Substitutions in a nanobody designed against a PadR regulator

The target is a transcription regulator PadR N-terminal domain-containing protein: MSTSQMLKGILEGCLLAIISEGEIYGYEMSEKLAKYGFTMASEGSIYPLLIRMQKEGLITSVMKESPSGPKRKYYTLTEKGEEALDEFMDRWEAMQSSVERLLEGKGRKK

The starting nanobody, numbered sequentially rather than by an antibody scheme, is: QVQLQESGGGLVQAGGSLRLSCAASGSTSSILIMGWYRQAPGKEREFVAAIDTDGDFDYRDSVKGRFTISRDNAKNTVYLQMNSLKPEDTAVYYCAAGTEDDILDFSYWGQGTQVTVSS

A model of the two together, with the target as the first chain:
């Protein structure tokens, strides 16, 4: 697995988590990722990933009217997407635990 | 292999309009999404708008309502109509394309076209 593919898998899981909180549009997702410090996911870089997630059946979308501008594409999770989020959370917890155990004795306490 | 060529940049007074074009050539059948980014001197490149092959689109909030992205699938060309331009819109505008092989980013980029909005 390449470093690029590993980072994309993490970002996919993060997007599932963001979308699980409620209906959201793509630019808003980019802003949330930036707030959490995802510097490798530049503004707007997630759109190819969102298309892929939709093709995989993890998310669904609808274009909705906006009072003062063009329509906007809003995303929500599918049932398959909710299952994928649960799996991601399990994988992340396991990986985090393993890495923390490995690094515990390296003097980086506190 | 996809090649992107922007055109339509220039100098315009605040409140004016410009229309950017981006023609894609080469292996264009693999393109899933095209978009526009911009970069002002000393700032990070930022997303402006994107449109997929189904015609669904999104914009950064600051340009929504002023900018319109559109696509001519037969010509593999995307357009960015920029209205009510502000000095803050001054930047080099880049066309970008994402393909079936792209997981996160856009793999193909144009050379950029300068847009300058004077006050």
């Amino acid at each position: 697995m390449s470093t690029s593919q590993m980072l994309k898998g993490i970002l996919e899981g993060c997007l599932l988590a963001i979308i699980s909180e409620g209906e959201i549009y793509g630019y808003e997702m980019s802003e949330k990722l930036a707030k959490y410090g995802f510097t490798m996911a530049s503004e707007g870089s997630i759109y190819p990933l969102l298309i892929r997630m939709q093709k995989e059946g993890l998310i669904t979308s609808v274009m909705k009217e906006s009072p003062s501008g063009p329509k906007r594409k809003y995303y929500t999770l599918t049932e398959k997407g909710e299952e994928a989020l649960d799996e991601f959370m399990d994988r992340w917890e396991a990986m985090q635990s393993s890495v923390e155990r490995l690094l515990e004795g390296k003097g980086r306490k506190k | 292999q996809v090649q992107l060529q922007e055109s339509g940049g220039g100098l315009v007074q605040a409140g004016g309009s410009l229309r950017l074009s981006c023609a894609a050539s080469g292996s264009t059948s693999s393109i899933l999404i095209m978009g526009w980014y911009r970069q002002a001197p000393g700032k990070e490149r930022e997303f402006v708008a994107a449109i997929d092959t189904d015609g669904d689109f999104d914009y950064r909030d600051s340009v929504k309502g002023r900018f319109t992205i559109s696509r001519d699938n037969a010509k593999n060309t995307v357009y960015l109509q920029m209205n009510s331009l502000k000095p803050e819109d001054t930047a080099v505008y880049y066309c970008a394309a994402g393909t079936e092989d792209d997981i996160l980013d856009f793999s193909y980029w144009g050379q950029g076209t300068q847009v300058t909005v004077s006050s």

All structures and changes in binding here are computed predictions, not measurements.

Is the interaction with the target likely to be reinforced by Asp102Ile/Phe106Tyr in the binder's CDR3? No, it is likely undermined severely. In the starting design, the initial baseline, Asp102 grazes target Pro48 and Arg52, while Phe106 rests on that proline. The mutant has no reliable modelled pose, and the blame cannot be divided between its substitutions.

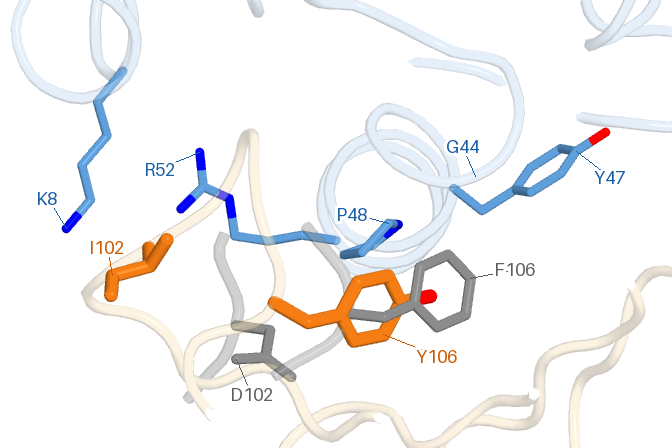
Asp102Ile/Phe106Tyr near target Pro48 and Arg52, with old side chains gray, new ones orange and target residues blue. Each close-up shows one of several predicted models, with close polar atoms joined by dashes; a bond that most other predictions lack is treated as absent in the text.

In which direction does Tyr59Lys, in CDR2, shift affinity? Downward; affinity likely drops steeply. Tyr59 hydrogen-bonds to target Arg72 through its backbone, which lysine could also do, yet the mutant cannot be placed with confidence. Perhaps the aromatic ring matters, or a positive charge is unwelcome beside the arginine.

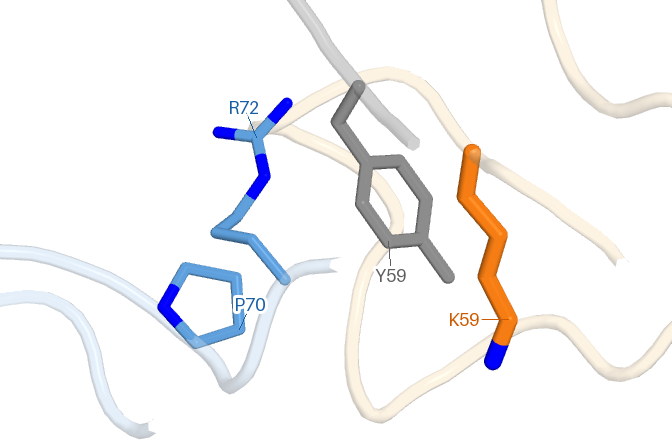
Tyr59Lys beside target Pro70 and Arg72.

How, does Asp102Tyr change binding? It is predicted to erode binding badly. The aspartate's light touch on target Pro48 and Arg52 explains little, and no dependable pose emerges for tyrosine. A bulky ring may not fit this part of CDR3.

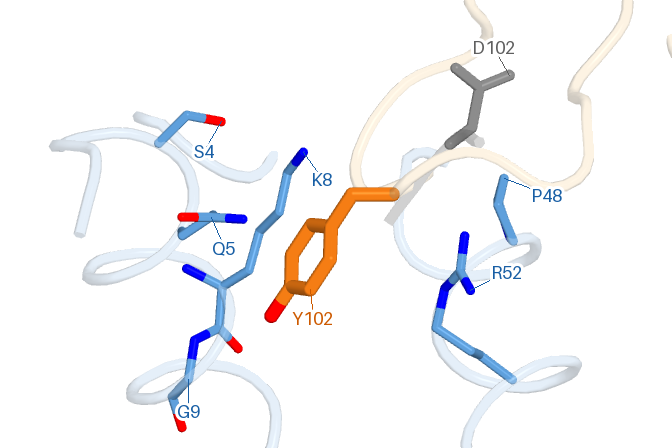
Asp102Tyr laid onto the baseline pose, near target Lys8, Pro48 and Arg52.

How does Phe57Leu/Asp102Gly rate as a modification? Neutral, most likely, so the baseline stays. In CDR2, Phe57 lies against target Met63 and Lys71, whereas leucine finds no lasting contact. Meanwhile Gly102 gains a backbone hydrogen bond to target Arg52. The effects may cancel, or both may be small.

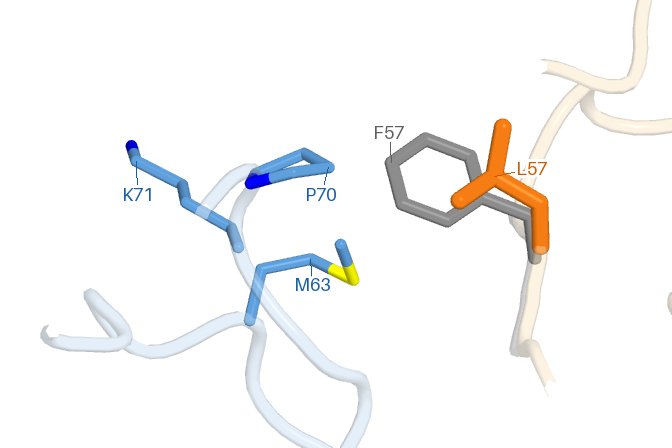
Phe57Leu beside target Met63, Pro70 and Lys71.

Gain, loss or no change from Ile103Phe? A large predicted loss. Ile103, in CDR3, leans on target Lys8, and with phenylalanine the binder finds no convincing placement. Both side chains are hydrophobic, so size or shape is the likelier problem.

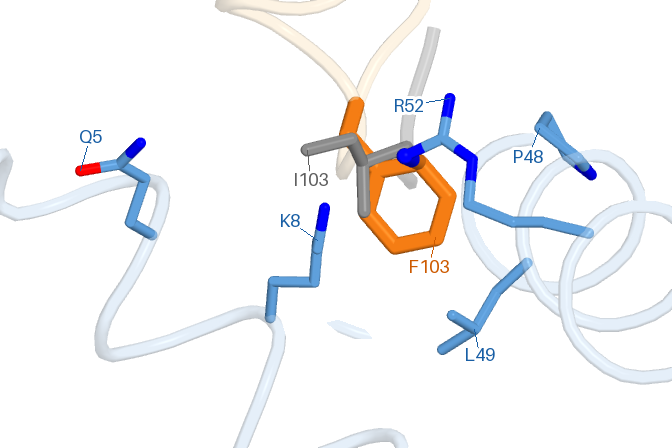
Ile103Phe near target Lys8, Leu49 and Arg52.

Is the effect of Asp102Glu on affinity enhancing, neutral or detrimental? Strongly detrimental, by prediction. The charge is preserved, yet the model no longer settles on a pose. The aspartate's marginal contacts with target Pro48 and Arg52 do not account for this, but since only the glycine mutant is tolerated, the loop may need a small residue here.

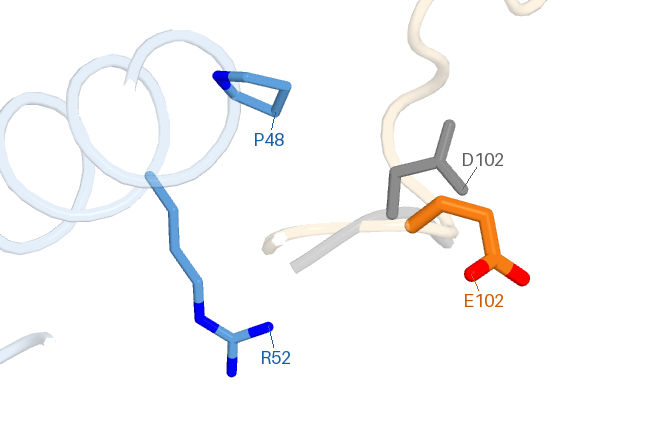
Asp102Glu beside target Pro48 and Arg52.

Is Ile103Val likely to reinforce the interaction? Yes, it is likely reinforced, and this mutant becomes the baseline. Valine, one carbon smaller, only brushes target Lys8, where isoleucine presses against it. Elsewhere, target Glu43 gains a contact with binder Tyr37 and loses its salt bridge to binder Arg60. Taken with the phenylalanine result, this suggests that less bulk lets CDR3 sit more comfortably.

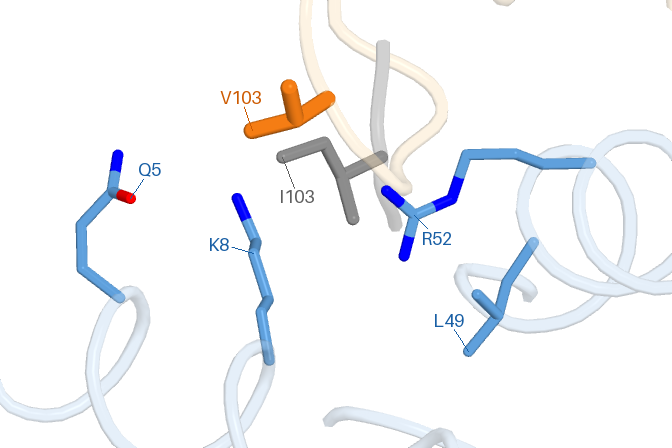
Ile103Val near target Gln5, Lys8, Leu49 and Arg52.

Which way does Asp58Pro move affinity? Downward; it likely falls sharply. Asp58, in CDR2, hydrogen-bonds to the backbone of target Tyr27, both touches and hydrogen-bonds to target Tyr47, and forms a salt bridge with target Arg72. Proline can supply none of those polar interactions and also constrains the backbone, which may be why no credible pose remains.

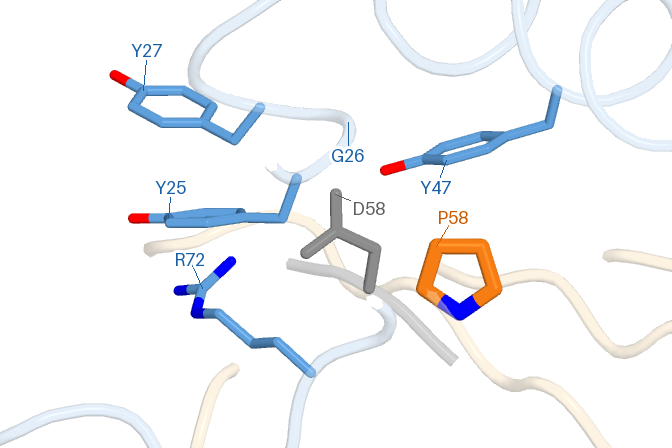
Asp58Pro among target Gly26, Tyr27, Tyr47 and Arg72.

Briefly, what does Asp58Glu do to binding? It is expected to erode it greatly. Glutamate still meets target Tyr47 but loses the aspartate's hydrogen bonds and salt bridge. Binder Tyr37 also lets go of target Glu43, and a new backbone hydrogen bond from binder Leu104 to target Ser45 does not compensate. The site apparently needs its carboxylate at a precise distance from the backbone.

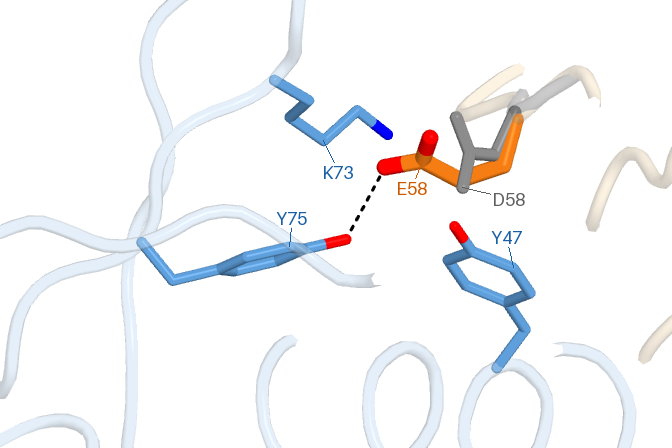
Asp58Glu near target Tyr47, Lys73 and Tyr75, with the old binder laid onto the new pose.

How would you rate Leu104Val, in CDR3? Most likely neutral, and it is not carried forward. Leucine reaches target Lys8, Leu49 and Arg52, while valine keeps only Lys8. The extra reach seems to contribute little.

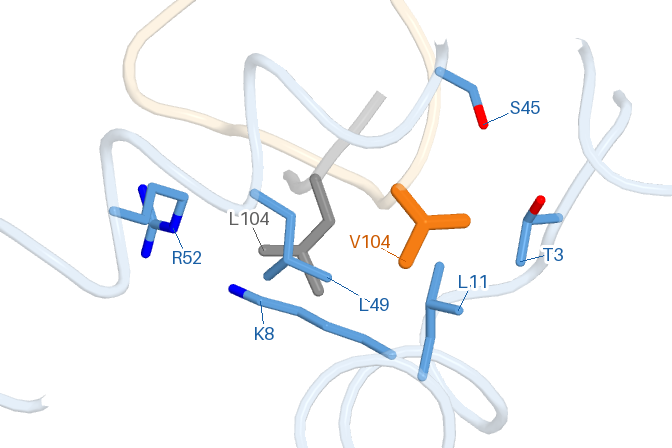
Leu104Val near target Lys8, Leu11, Leu49 and Arg52.

Does Asp58His/Phe106Glu bring gain, loss or no change? A heavy loss is predicted, with no trustworthy pose. Histidine removes the carboxylate that engages target Tyr27, Tyr47 and Arg72, while glutamate puts a charge where Phe106 covers target Gly44, Tyr47 and Pro48. Either could be damaging, and this mutant cannot separate them.

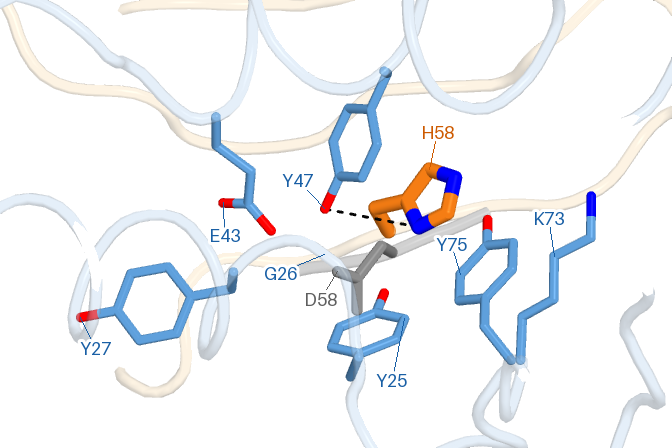
Asp58His near target Tyr25, Gly26, Tyr27 and Tyr47.

Would you classify Phe57Ser as enhancing, neutral or detrimental? Detrimental, with a large expected fall in affinity. In the baseline, the ring sits against target Met63 and Pro70; with serine, the binder's placement becomes uncertain. Leucine is tolerated alongside Asp102Gly without steady contacts of its own, so hydrophobic bulk here may partly serve to shape CDR2.

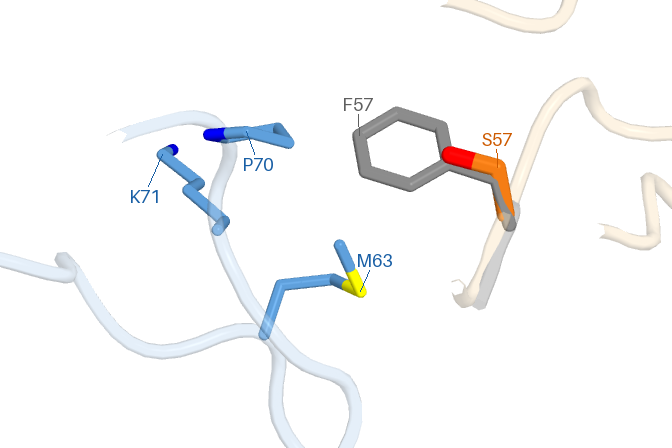
Phe57Ser laid onto the baseline pose, beside target Met63, Pro70 and Lys71.

Should Asp52Glu reinforce the interaction with the target? Yes, it likely does, and it joins Ile103Val in the baseline. This CDR2 residue keeps its salt bridge to target Lys73 and now also touches target Ile51. The added methylene plausibly supplies nonpolar contact without sacrificing the charge pair. A close approach of like charges, binder Asp61 and target Glu31, also disappears.

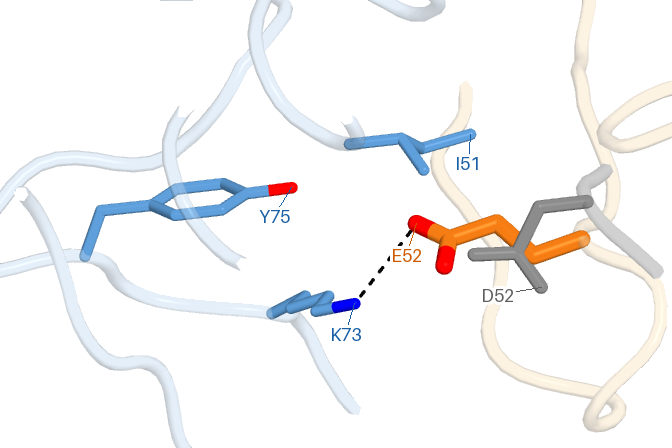
Asp52Glu near target Ile51, Lys73 and Tyr75.

In which direction would you expect Asp58Asn to shift affinity? Downward, likely by a wide margin. Asparagine stays against target Tyr47 but loses the hydrogen bonds to that residue and to the backbone of target Gly26 and Tyr27, along with the salt bridge to target Arg72. The pose shifts, and binder Phe57 and Tyr59 leave target Pro70. Since the size is nearly unchanged, charge appears to matter as well as length.

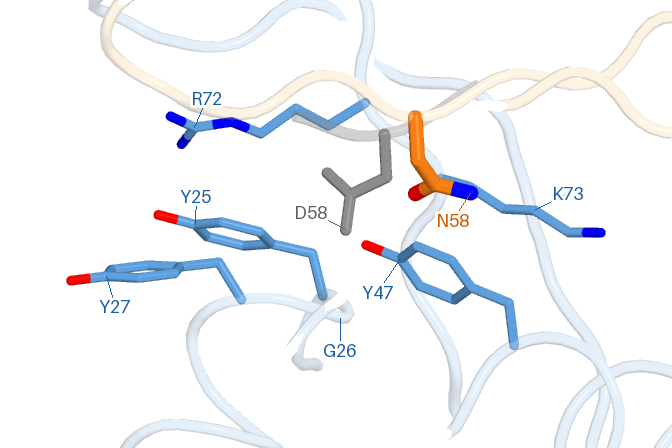
Asp58Asn among target Gly26, Tyr27, Tyr47 and Arg72.

In short, how does Tyr59Trp/Asp105Arg alter binding? It boosts predicted binding, and both substitutions enter the baseline. Trp59 keeps tyrosine's contact with target Pro70 and its backbone hydrogen bond to target Arg72, while newly lying against that arginine and hydrogen-bonding to the backbone of target Lys71. Nearby, binder Phe57 gains a backbone-to-backbone bond with target Lys73, though binder Lys64 loses hydrogen bonds to target Ser66 and Pro70. In CDR3, Arg105 only skims target Ser45 and Pro48, as the aspartate does. The contacts change mainly around the larger ring, but neither substitution is tested alone, so the credit belongs to the pair.

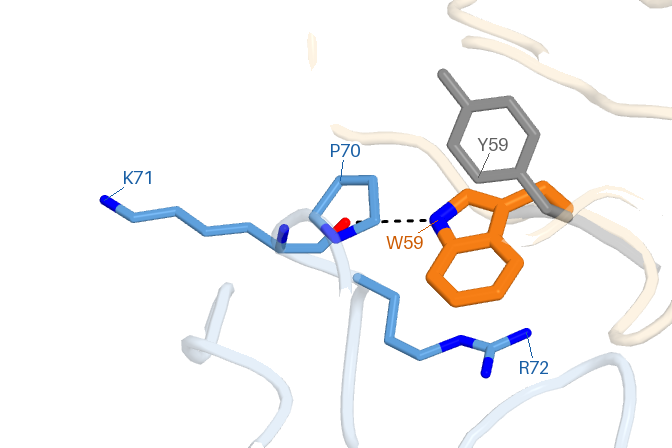
Tyr59Trp beside target Pro70, Lys71 and Arg72.

What rating does Phe106Tyr earn on its own? Neutral, most likely, leaving the baseline as it is. The residue trades target Pro48 for contact with target Ser45 and a backbone-to-backbone hydrogen bond with target Glu43. Binder Leu104, Arg105 and Trp109 gain contacts too, but binder Tyr37 loses its hydrogen bonds to the backbone of target Glu43 and Gly44. The exchange seems roughly even.

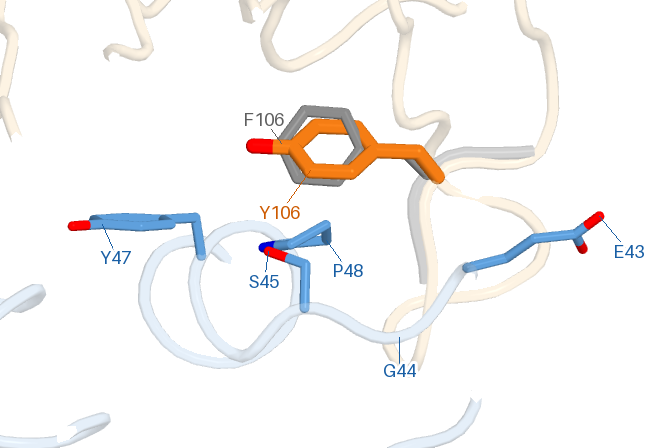
Phe106Tyr near target Glu43, Ser45 and Pro48.

Is Phe106Thr a gain, a loss or no change? A predicted loss. Threonine gives up target Pro48 and holds no steady contact in its place, and binder Val103 loses a backbone hydrogen bond with target Leu49. Given that tyrosine is tolerated, an aromatic ring probably helps seat CDR3.

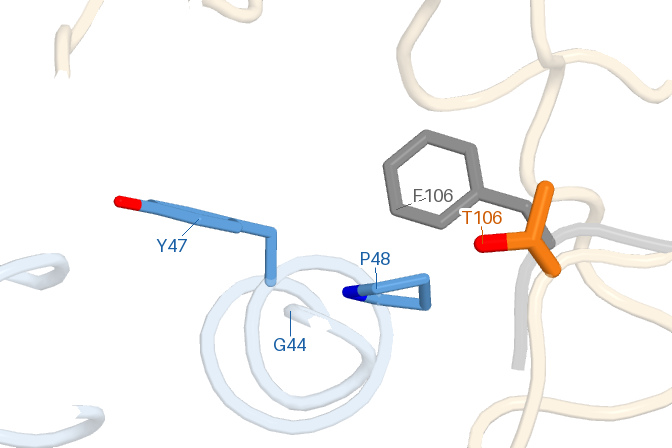
Phe106Thr near target Gly44, Tyr47 and Pro48.

The best design overall, predicted to bind far better than the start, carries Asp52Glu/Tyr59Trp/Ile103Val/Asp105Arg: QVQLQESGGGLVQAGGSLRLSCAASGSTSSILIMGWYRQAPGKEREFVAAIETDGDFDWRDSVKGRFTISRDNAKNTVYLQMNSLKPEDTAVYYCAAGTEDDVLRFSYWGQGTQVTVSS

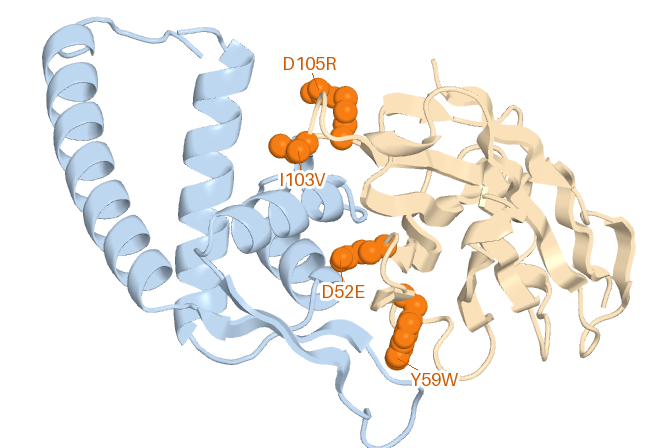
The final complex, with the target pale blue, the binder pale orange and the side chains that differ from the start as orange spheres.

The predictions favor a binder whose acidic CDR2 meets target Arg72 and Lys73 with side chains of suitable length. Binder position 58 wants aspartate, which also bonds to target Gly26, Tyr27 and Tyr47, whereas position 52 prefers glutamate. Binder Asp56 and framework Asp61 add salt bridges, and framework Tyr37 and Phe47 meet the surface around target Gly44, though none of these is varied. Hydrophobic bulk is favored at binder position 57, as is tryptophan at 59 when paired with Arg105.

In CDR3, facing target Lys8, Pro48 and Arg52, the predictions favor a small residue at 102, valine at 103 and an aromatic ring at 106, with either leucine or valine at 104. They argue against replacing Asp58 even conservatively, adding bulk at 102 or 103, and placing serine at 57, lysine at 59 or threonine at 106.